Target, the ribonuclease VapC: MSRPVLLDASAIIAYIRKEPGGEEVLQALMQGKQDFLVSAVQLVEVEGKLVSDGSFTPEQVRSRIHRLGHLLEVVPFEARAQKAAGFYYARRRPYDLSLGDALCLGLAEVLGADVMTAEQTWATIPDLPFQVLLIRRPSGEGA

Starting design, an 80-residue minibinder: MTEREIFRKRLRANSDLIEKNYTKEELKLVGVLFINADELTEEQKEKIAKMIRDDPELREKLQALKPLFEDNEVFQELVK

The two are predicted to dock like this:
Amino acid sequence: MSRPVLLDASAIIAYIRKEPGGEEVLQALMQGKQDFLVSAVQLVEVEGKLVSDGSFTPEQVRSRIHRLGHLLEVVPFEARAQKAAGFYYARRRPYDLSLGDALCLGLAEVLGADVMTAEQTWATIPDLPFQVLLIRRPSGEGA
Amino acid sequence: MTEREIFRKRLRANSDLIEKNYTKEELKLVGVLFINADELTEEQKEKIAKMIRDDPELREKLQALKPLFEDNEVFQELVK
Repeated sequence: MSRPVLLDASAIIAYIRKEPGGEEVLQALMQGKQDFLVSAVQLVEVEGKLVSDGSFTPEQVRSRIHRLGHLLEVVPFEARAQKAAGFYYARRRPYDLSLGDALCLGLAEVLGADVMTAEQTWATIPDLPFQVLLIRRPSGEGA
Repeated sequence: MTEREIFRKRLRANSDLIEKNYTKEELKLVGVLFINADELTEEQKEKIAKMIRDDPELREKLQALKPLFEDNEVFQELVK
């Protein structure tokens, strides 16, 4: 049974903004080999960032998220993930993890999911009980 | 079960066929036709239609996916 894949906000933002790696996100989703998930909490970050910088209206972001729902499932942040998320948040500093990052990592652990992200530093976190799937090559690969 | 949930299950059920028969570039094109359809201008749609028309192998491969995307009007229109 393949493991599900949990996308963080950065992966979805890369797709919506057409940043490096965004096409790889779309390609992976269309391949359909795994169940793809995103937390409702991460979608708050997606909408908030894209709207606050003036790039998109709320309606534009919500329309894109709605269509992505054909390819990935929106899941809640569940109370049972609190302990794992707290563990990552308490140890955040070497990896510059935000609260949202820790919530994503903790949820992935509880769901038995791998994570898909643009955040290069997540691949450096030791002893994760899941794989970190980077959507783009290390920084500088924009060319 | 929602339409999107049904589609995800259908896509998952066809993942071996997709892996076997389609390149990454072809999947990116399918994704554009399915997920980004509302963002395409008429000029972009015509450019894609021409690309498919001019490449019989690509056209045949995309035609094989029509049953999976039967509810997507843009895909059905551009993949003849």

The site is mostly helical. Binder helix 1 runs across target His66, Gly69 and His70 and the loop from Gly32 to Asp35. Binder helix 2 covers target Tyr15, Leu26, Met30 and Leu71, a nonpolar patch bordered by basic Lys18, Arg64 and Arg67 and acidic Glu23 and Glu24. All structures and binding effects here are computed, not measured. Each trial edits the best design so far, called the reference.

Trial 1 makes I35Q, and with it the binder is predicted to fall far short of the reference. In helix 2, Ile35 rests against target Tyr15, Leu26, Arg67 and Leu71, whereas the variant cannot be placed reliably. A polar amide may be costly to bury here.

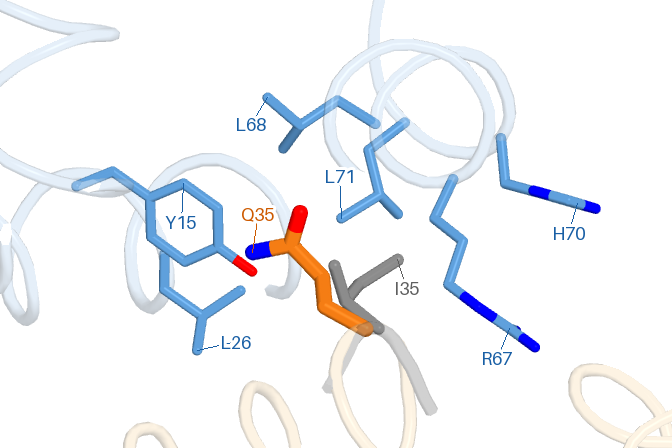
I35Q overlaid on the earlier pose, with the old side chain gray, the new one orange and target residues, including Tyr15, Leu26 and Leu71, blue. The close-ups each come from a single predicted structure, whose polar contacts are dashed; a bond that most other predictions lack is treated as absent in the text.

Trial 2 introduces N72D, which impairs predicted binding. The binder's loop residue Asn72 has no lasting contact with the target, and the variant's pose is uncertain, so the contacts do not explain the loss.

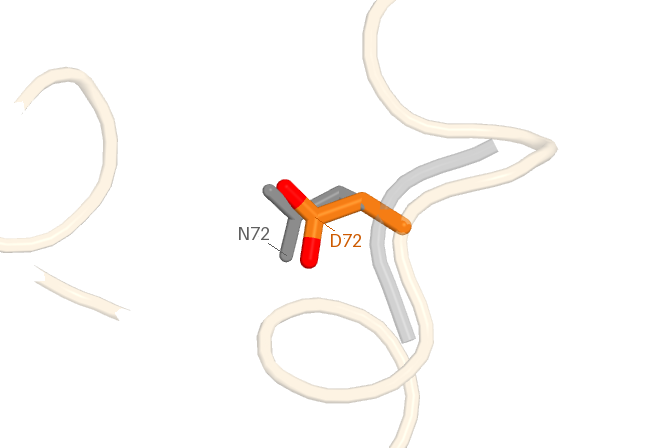
N72D overlaid on the earlier pose, with no target residue near enough to draw.

In trial 3, the N36E variant outperforms the reference in predicted binding. Asn36 in helix 2 hydrogen-bonds to target Tyr15; the glutamate instead forms salt bridges with target Lys18 and Arg64 and leans on the latter. Its added reach and negative charge seem to suit this basic border. N36E is carried forward.

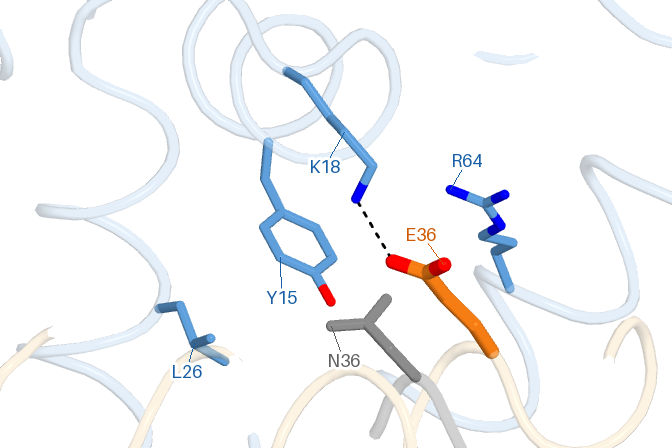
N36E with target Tyr15, Lys18, Leu26 and Arg64.

Trial 4 repeats I35Q, and the binder is expected to trail the new reference by a wide margin. Binder Ile35 now nestles among target Tyr15, Arg64, Arg67 and Leu68, and glutamine again yields no dependable pose. The neighboring Glu36 apparently cannot make up for the lost nonpolar packing.

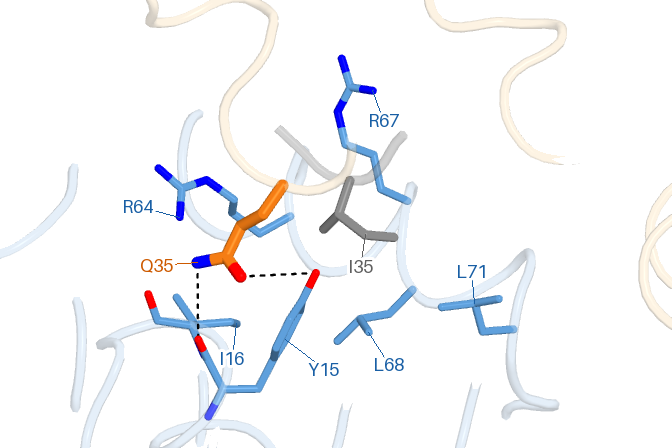
I35Q with target Tyr15, Arg64, Arg67 and Leu68.

Introduced in trial 5, L11S severely impairs modelled binding. Leu11 in helix 1 lies against target Met30 and Gly32, while the serine variant has no trustworthy placement. Serine is probably too small and polar to cover that surface.

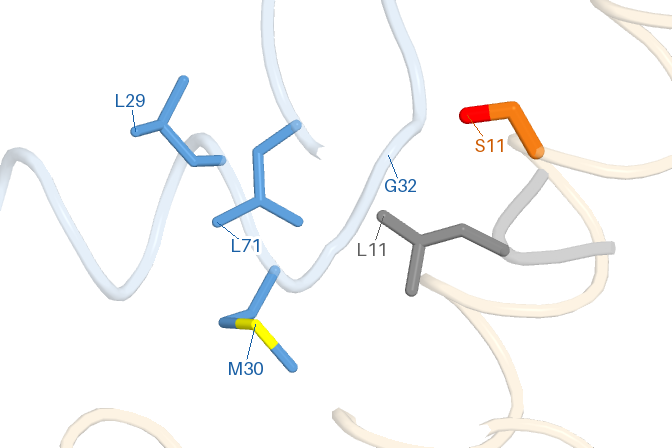
L11S overlaid on the earlier pose, near target Leu29, Met30, Gly32 and Leu71.

In trial 6, the D38E variant's predicted binding parallels the reference. Asp38 in helix 2 hydrogen-bonds to target Ser63 and pairs with target Arg67; glutamate keeps only the salt bridge. Either acid seems to serve, and the reference retains Asp38.

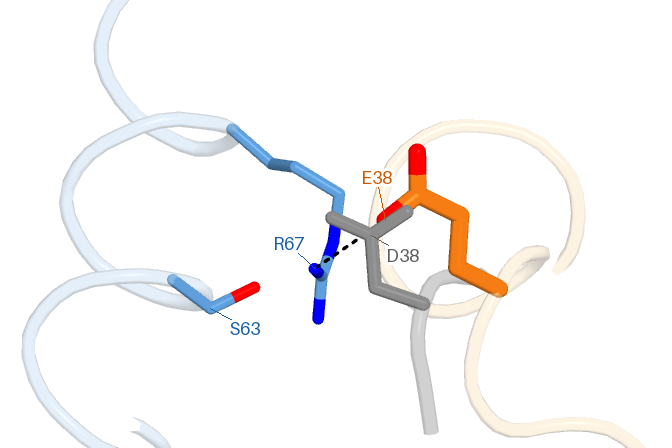
D38E with target Ser63 and Arg67.

With F7Y in trial 7, the binder is expected to underperform the reference. Phe7 in helix 1 touches target His70 and Leu71, but tyrosine keeps only the histidine contact. Its hydroxyl may prevent the ring from settling against the leucine.

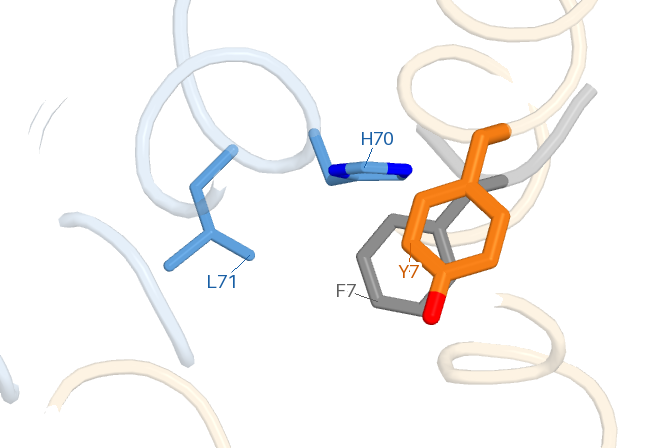
F7Y with target His70 and Leu71.

Trial 8 reintroduces N72D, which now improves predicted binding. Binder Asn72 only grazes target Arg67, whereas aspartate forms a salt bridge with it. The sole difference from trial 2 is N36E, which may seat the binder so that this loop can reach the arginine. The reference now carries both edits.

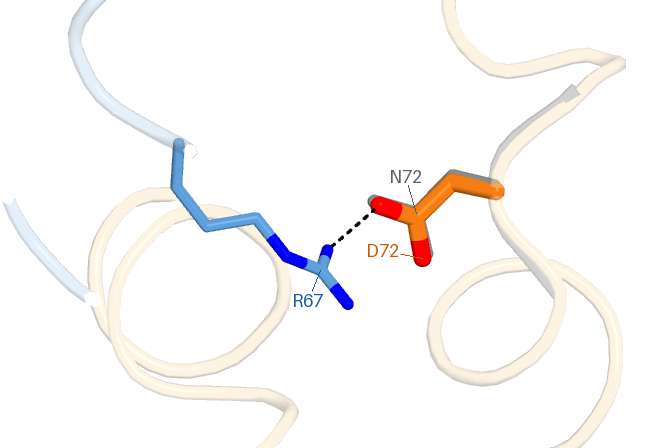
N72D with target Arg67.

In trial 9, the variant with L27P, G31S and E39A falls far below the reference in computed binding. In helix 2, Leu27 contacts target Gln27, Gly31 skims target Tyr15 and Leu26, and Glu39 pairs with target Arg64. No reliable pose emerges afterward. Proline could distort the helix, serine could crowd the interface and alanine removes a charge, but their effects cannot be separated.

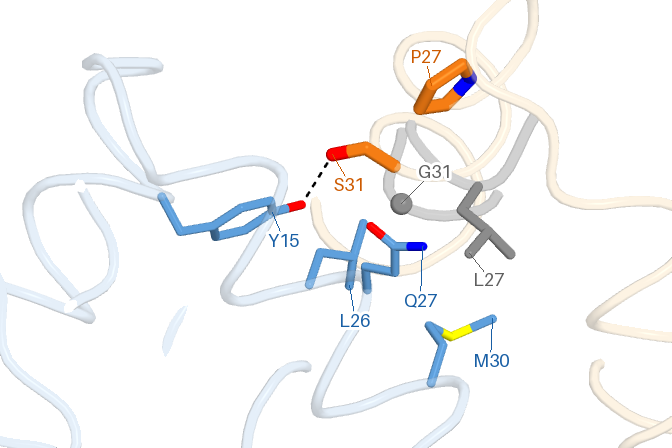
G31S and L27P with target Tyr15, Leu26, Gln27 and Met30.

Trial 10 applies I35Q to the current reference, and the binder is predicted to do far worse. The isoleucine's packing against target Tyr15, Arg64, Arg67 and Leu68 gives way to an uncertain pose. Even with both new acids, glutamine alone seems a poor substitute.

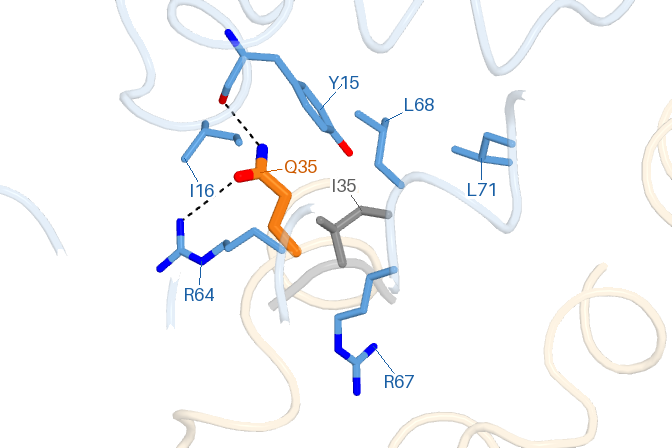
I35Q with target Tyr15, Arg64, Arg67 and Leu68.

Introduced in trial 11, I35V weakens predicted binding. Valine meets the same target residues as isoleucine: Tyr15, Arg64, Arg67 and Leu68. No lost contact explains the decline, though a side chain one carbon smaller may fill the space less snugly.

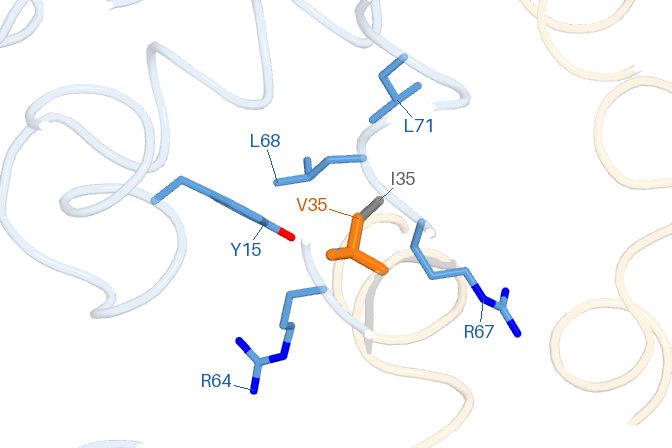
I35V with target Tyr15, Arg64, Arg67 and Leu68.

In trial 12, the variant with S15N, Y22F and K24D greatly underperforms the reference in modelled binding. Binder Ser15 sits against target Gln31 and Lys33, binder Tyr22 is a loop residue with no stable target contact, and binder Lys24 pairs with target Glu24 while touching Gln27. The variant's placement is unresolved. Aspartate facing a glutamate could be repelled, but no single edit can be blamed.

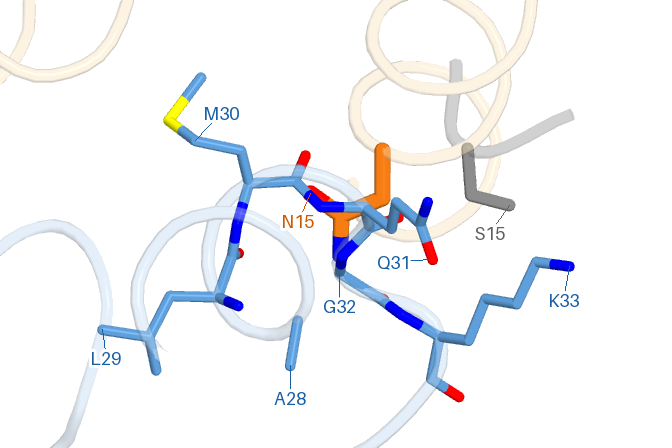
S15N overlaid on the earlier pose, near target Gln31, Gly32 and Lys33.

With A37G in trial 13, the binder is expected to lag far behind the reference. Ala37 in helix 2 only brushes target Arg67, and glycine makes no consistent contact. Binder Leu27 also loses target Gln27, and binder Ile35 loses target Arg64. The effect may be indirect, with a more flexible backbone changing how the helix sits.

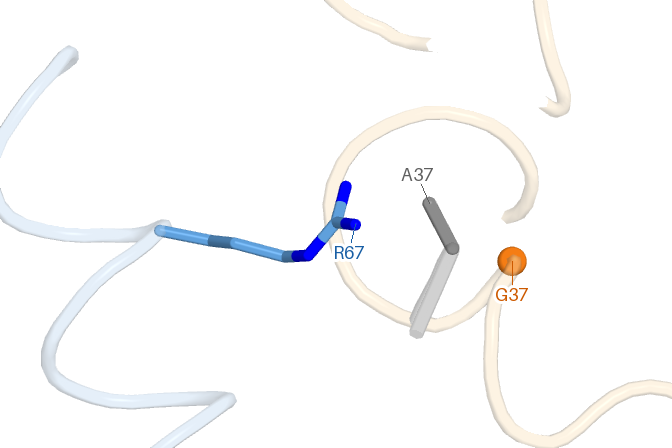
A37G with target Arg67.

Trial 14 introduces F34Y, which sharply impairs predicted binding. At this helix 2 position, both rings lie against target His70 and Leu71, and both residues hydrogen-bond through their backbone to target Arg67. These contacts leave the loss unexplained, although burying an unpaired hydroxyl is one possibility.

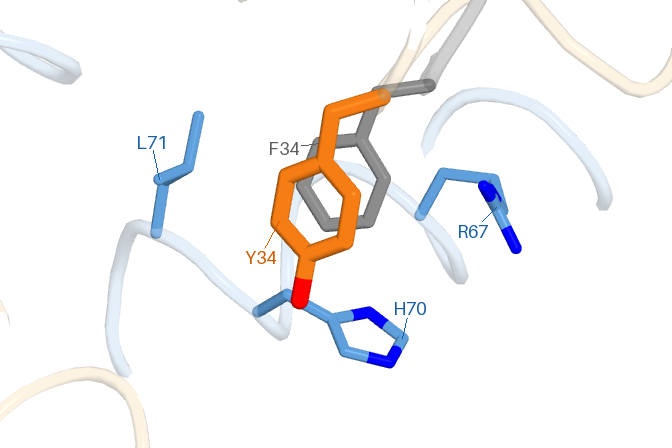
F34Y with target Arg67, His70 and Leu71.

In trial 15, the R4Q variant roughly matches the reference in computed binding. Like Arg4 in helix 1, glutamine hydrogen-bonds to the backbone of target His66 and contacts Gly69 and His70. It trades a further bond to target His66 for one to His70, suggesting that the positive charge is dispensable. The reference keeps Arg4.

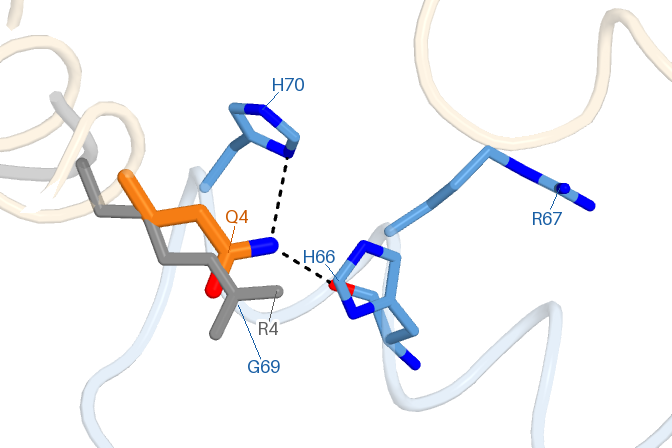
R4Q with target His66, Gly69 and His70.

With F7N, R8H and D38Y in trial 16, the binder is predicted to fall far short of the reference. Binder Phe7 covers target His70 and Leu71, binder Arg8 hydrogen-bonds to the target backbone at Gly69 and Leu72, and binder Asp38 engages target Ser63 and Arg67. The variant has no convincing pose. Losing the nonpolar ring, the long donor or the acid could each contribute.

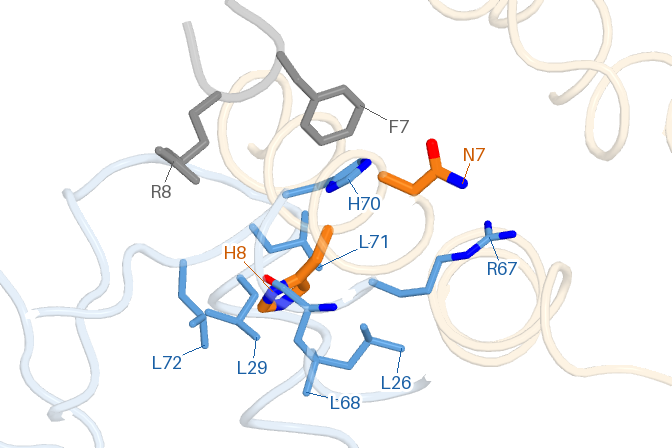
R8H and F7N overlaid on the earlier pose, near target His70, Leu71 and Leu72.

Introduced together in trial 17, I35Q, A37G and A64K improve predicted binding. Binder Gln35 gives up the isoleucine's contacts with target Tyr15 and Arg64, hydrogen-bonds to the backbone of target Arg67 and Leu68, and lies against both and Leu71. Neither binder Gly37 nor position 64 in helix 4, before or after its edit, holds a target contact.

I35Q and A37G each fare far worse alone on this same reference, and A64K has no separate trial, so the gain belongs to the combination. Perhaps the accompanying edits let helix 2 adjust until the amide finds backbone partners. All three are carried forward.

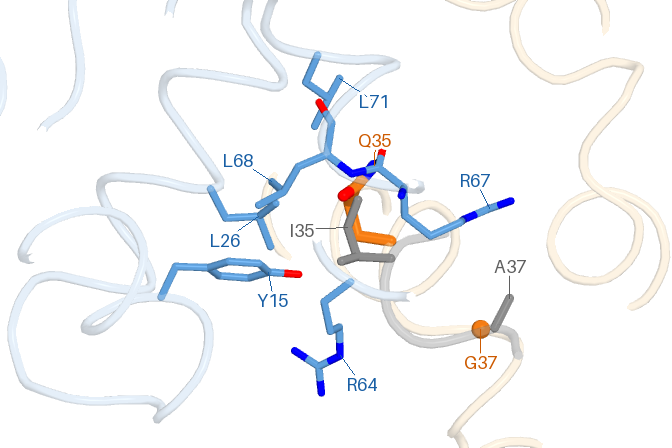
I35Q and A37G with target Tyr15, Arg67, Leu68 and Leu71.

In trial 18, the variant with R12N, K24L and Q35Y falls far below the reference in predicted binding, and its pose differs. Arg12 in helix 1 hydrogen-bonds to target Ser2 and the Lys33 backbone and pairs with target Asp35; asparagine keeps none of this. Binder Leu24 leaves target Gln27 and merely grazes Lys33. Binder Tyr35 touches target His70 and Leu71 and bonds to Arg67 through its own backbone, but loses glutamine's bonds to the target backbone. Any of these changes could contribute.

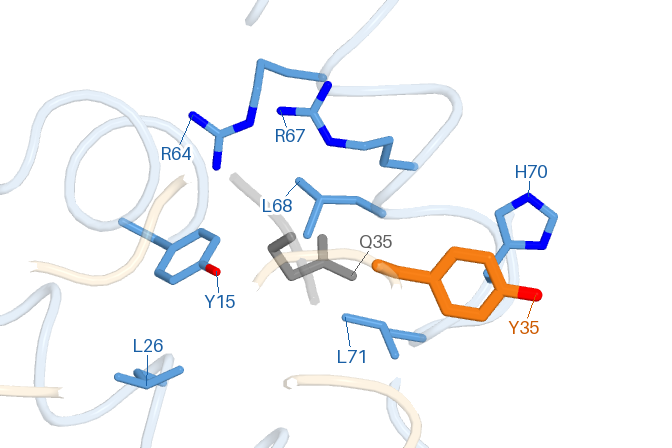
Q35Y with target Arg67, Leu68, His70 and Leu71.

The best design overall comes from trial 17 and carries I35Q, N36E, A37G, A64K and N72D. It is predicted to bind far better than the start, with a confidently modelled interface.

Final design: MTEREIFRKRLRANSDLIEKNYTKEELKLVGVLFQEGDELTEEQKEKIAKMIRDDPELREKLQKLKPLFEDDEVFQELVK

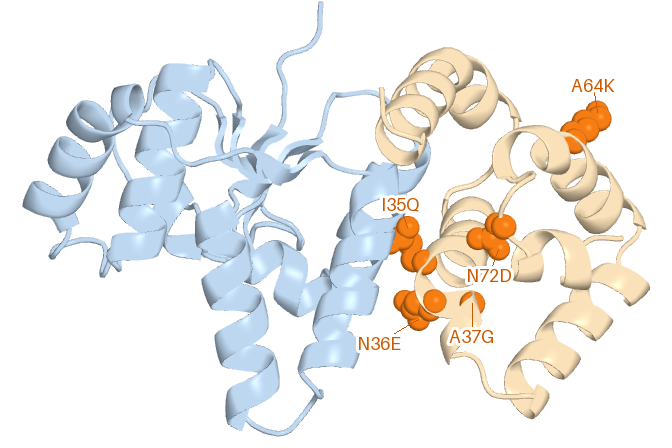
The final complex, with the target pale blue, the binder pale orange and side chains that differ from the start as orange spheres.

Against this target, the predictions favor a nonpolar center: binder Leu11 over target Met30, and binder Phe7 and Phe34 around target His70 and Leu71. They disfavor serine at 11 and a hydroxyl on either ring, especially at 34. They favor acids along the basic border, with binder Glu36 facing target Lys18 and Arg64 and, once Glu36 is present, binder Asp72 facing target Arg67. Binder position 38 accepts either acid, and position 4 accepts arginine or glutamine.

The modelled interface also uses binder Arg8 against the target backbone, Arg12 against target Asp35, Lys28 against target Glu23 and Glu24, and Glu39 against target Arg64, though no trial isolates these. At binder positions 35 and 37, the predictions favor isoleucine with alanine or, better, glutamine with glycine in the company of Lys64. They argue against shortening Ile35 to valine, and strongly against making I35Q or A37G alone.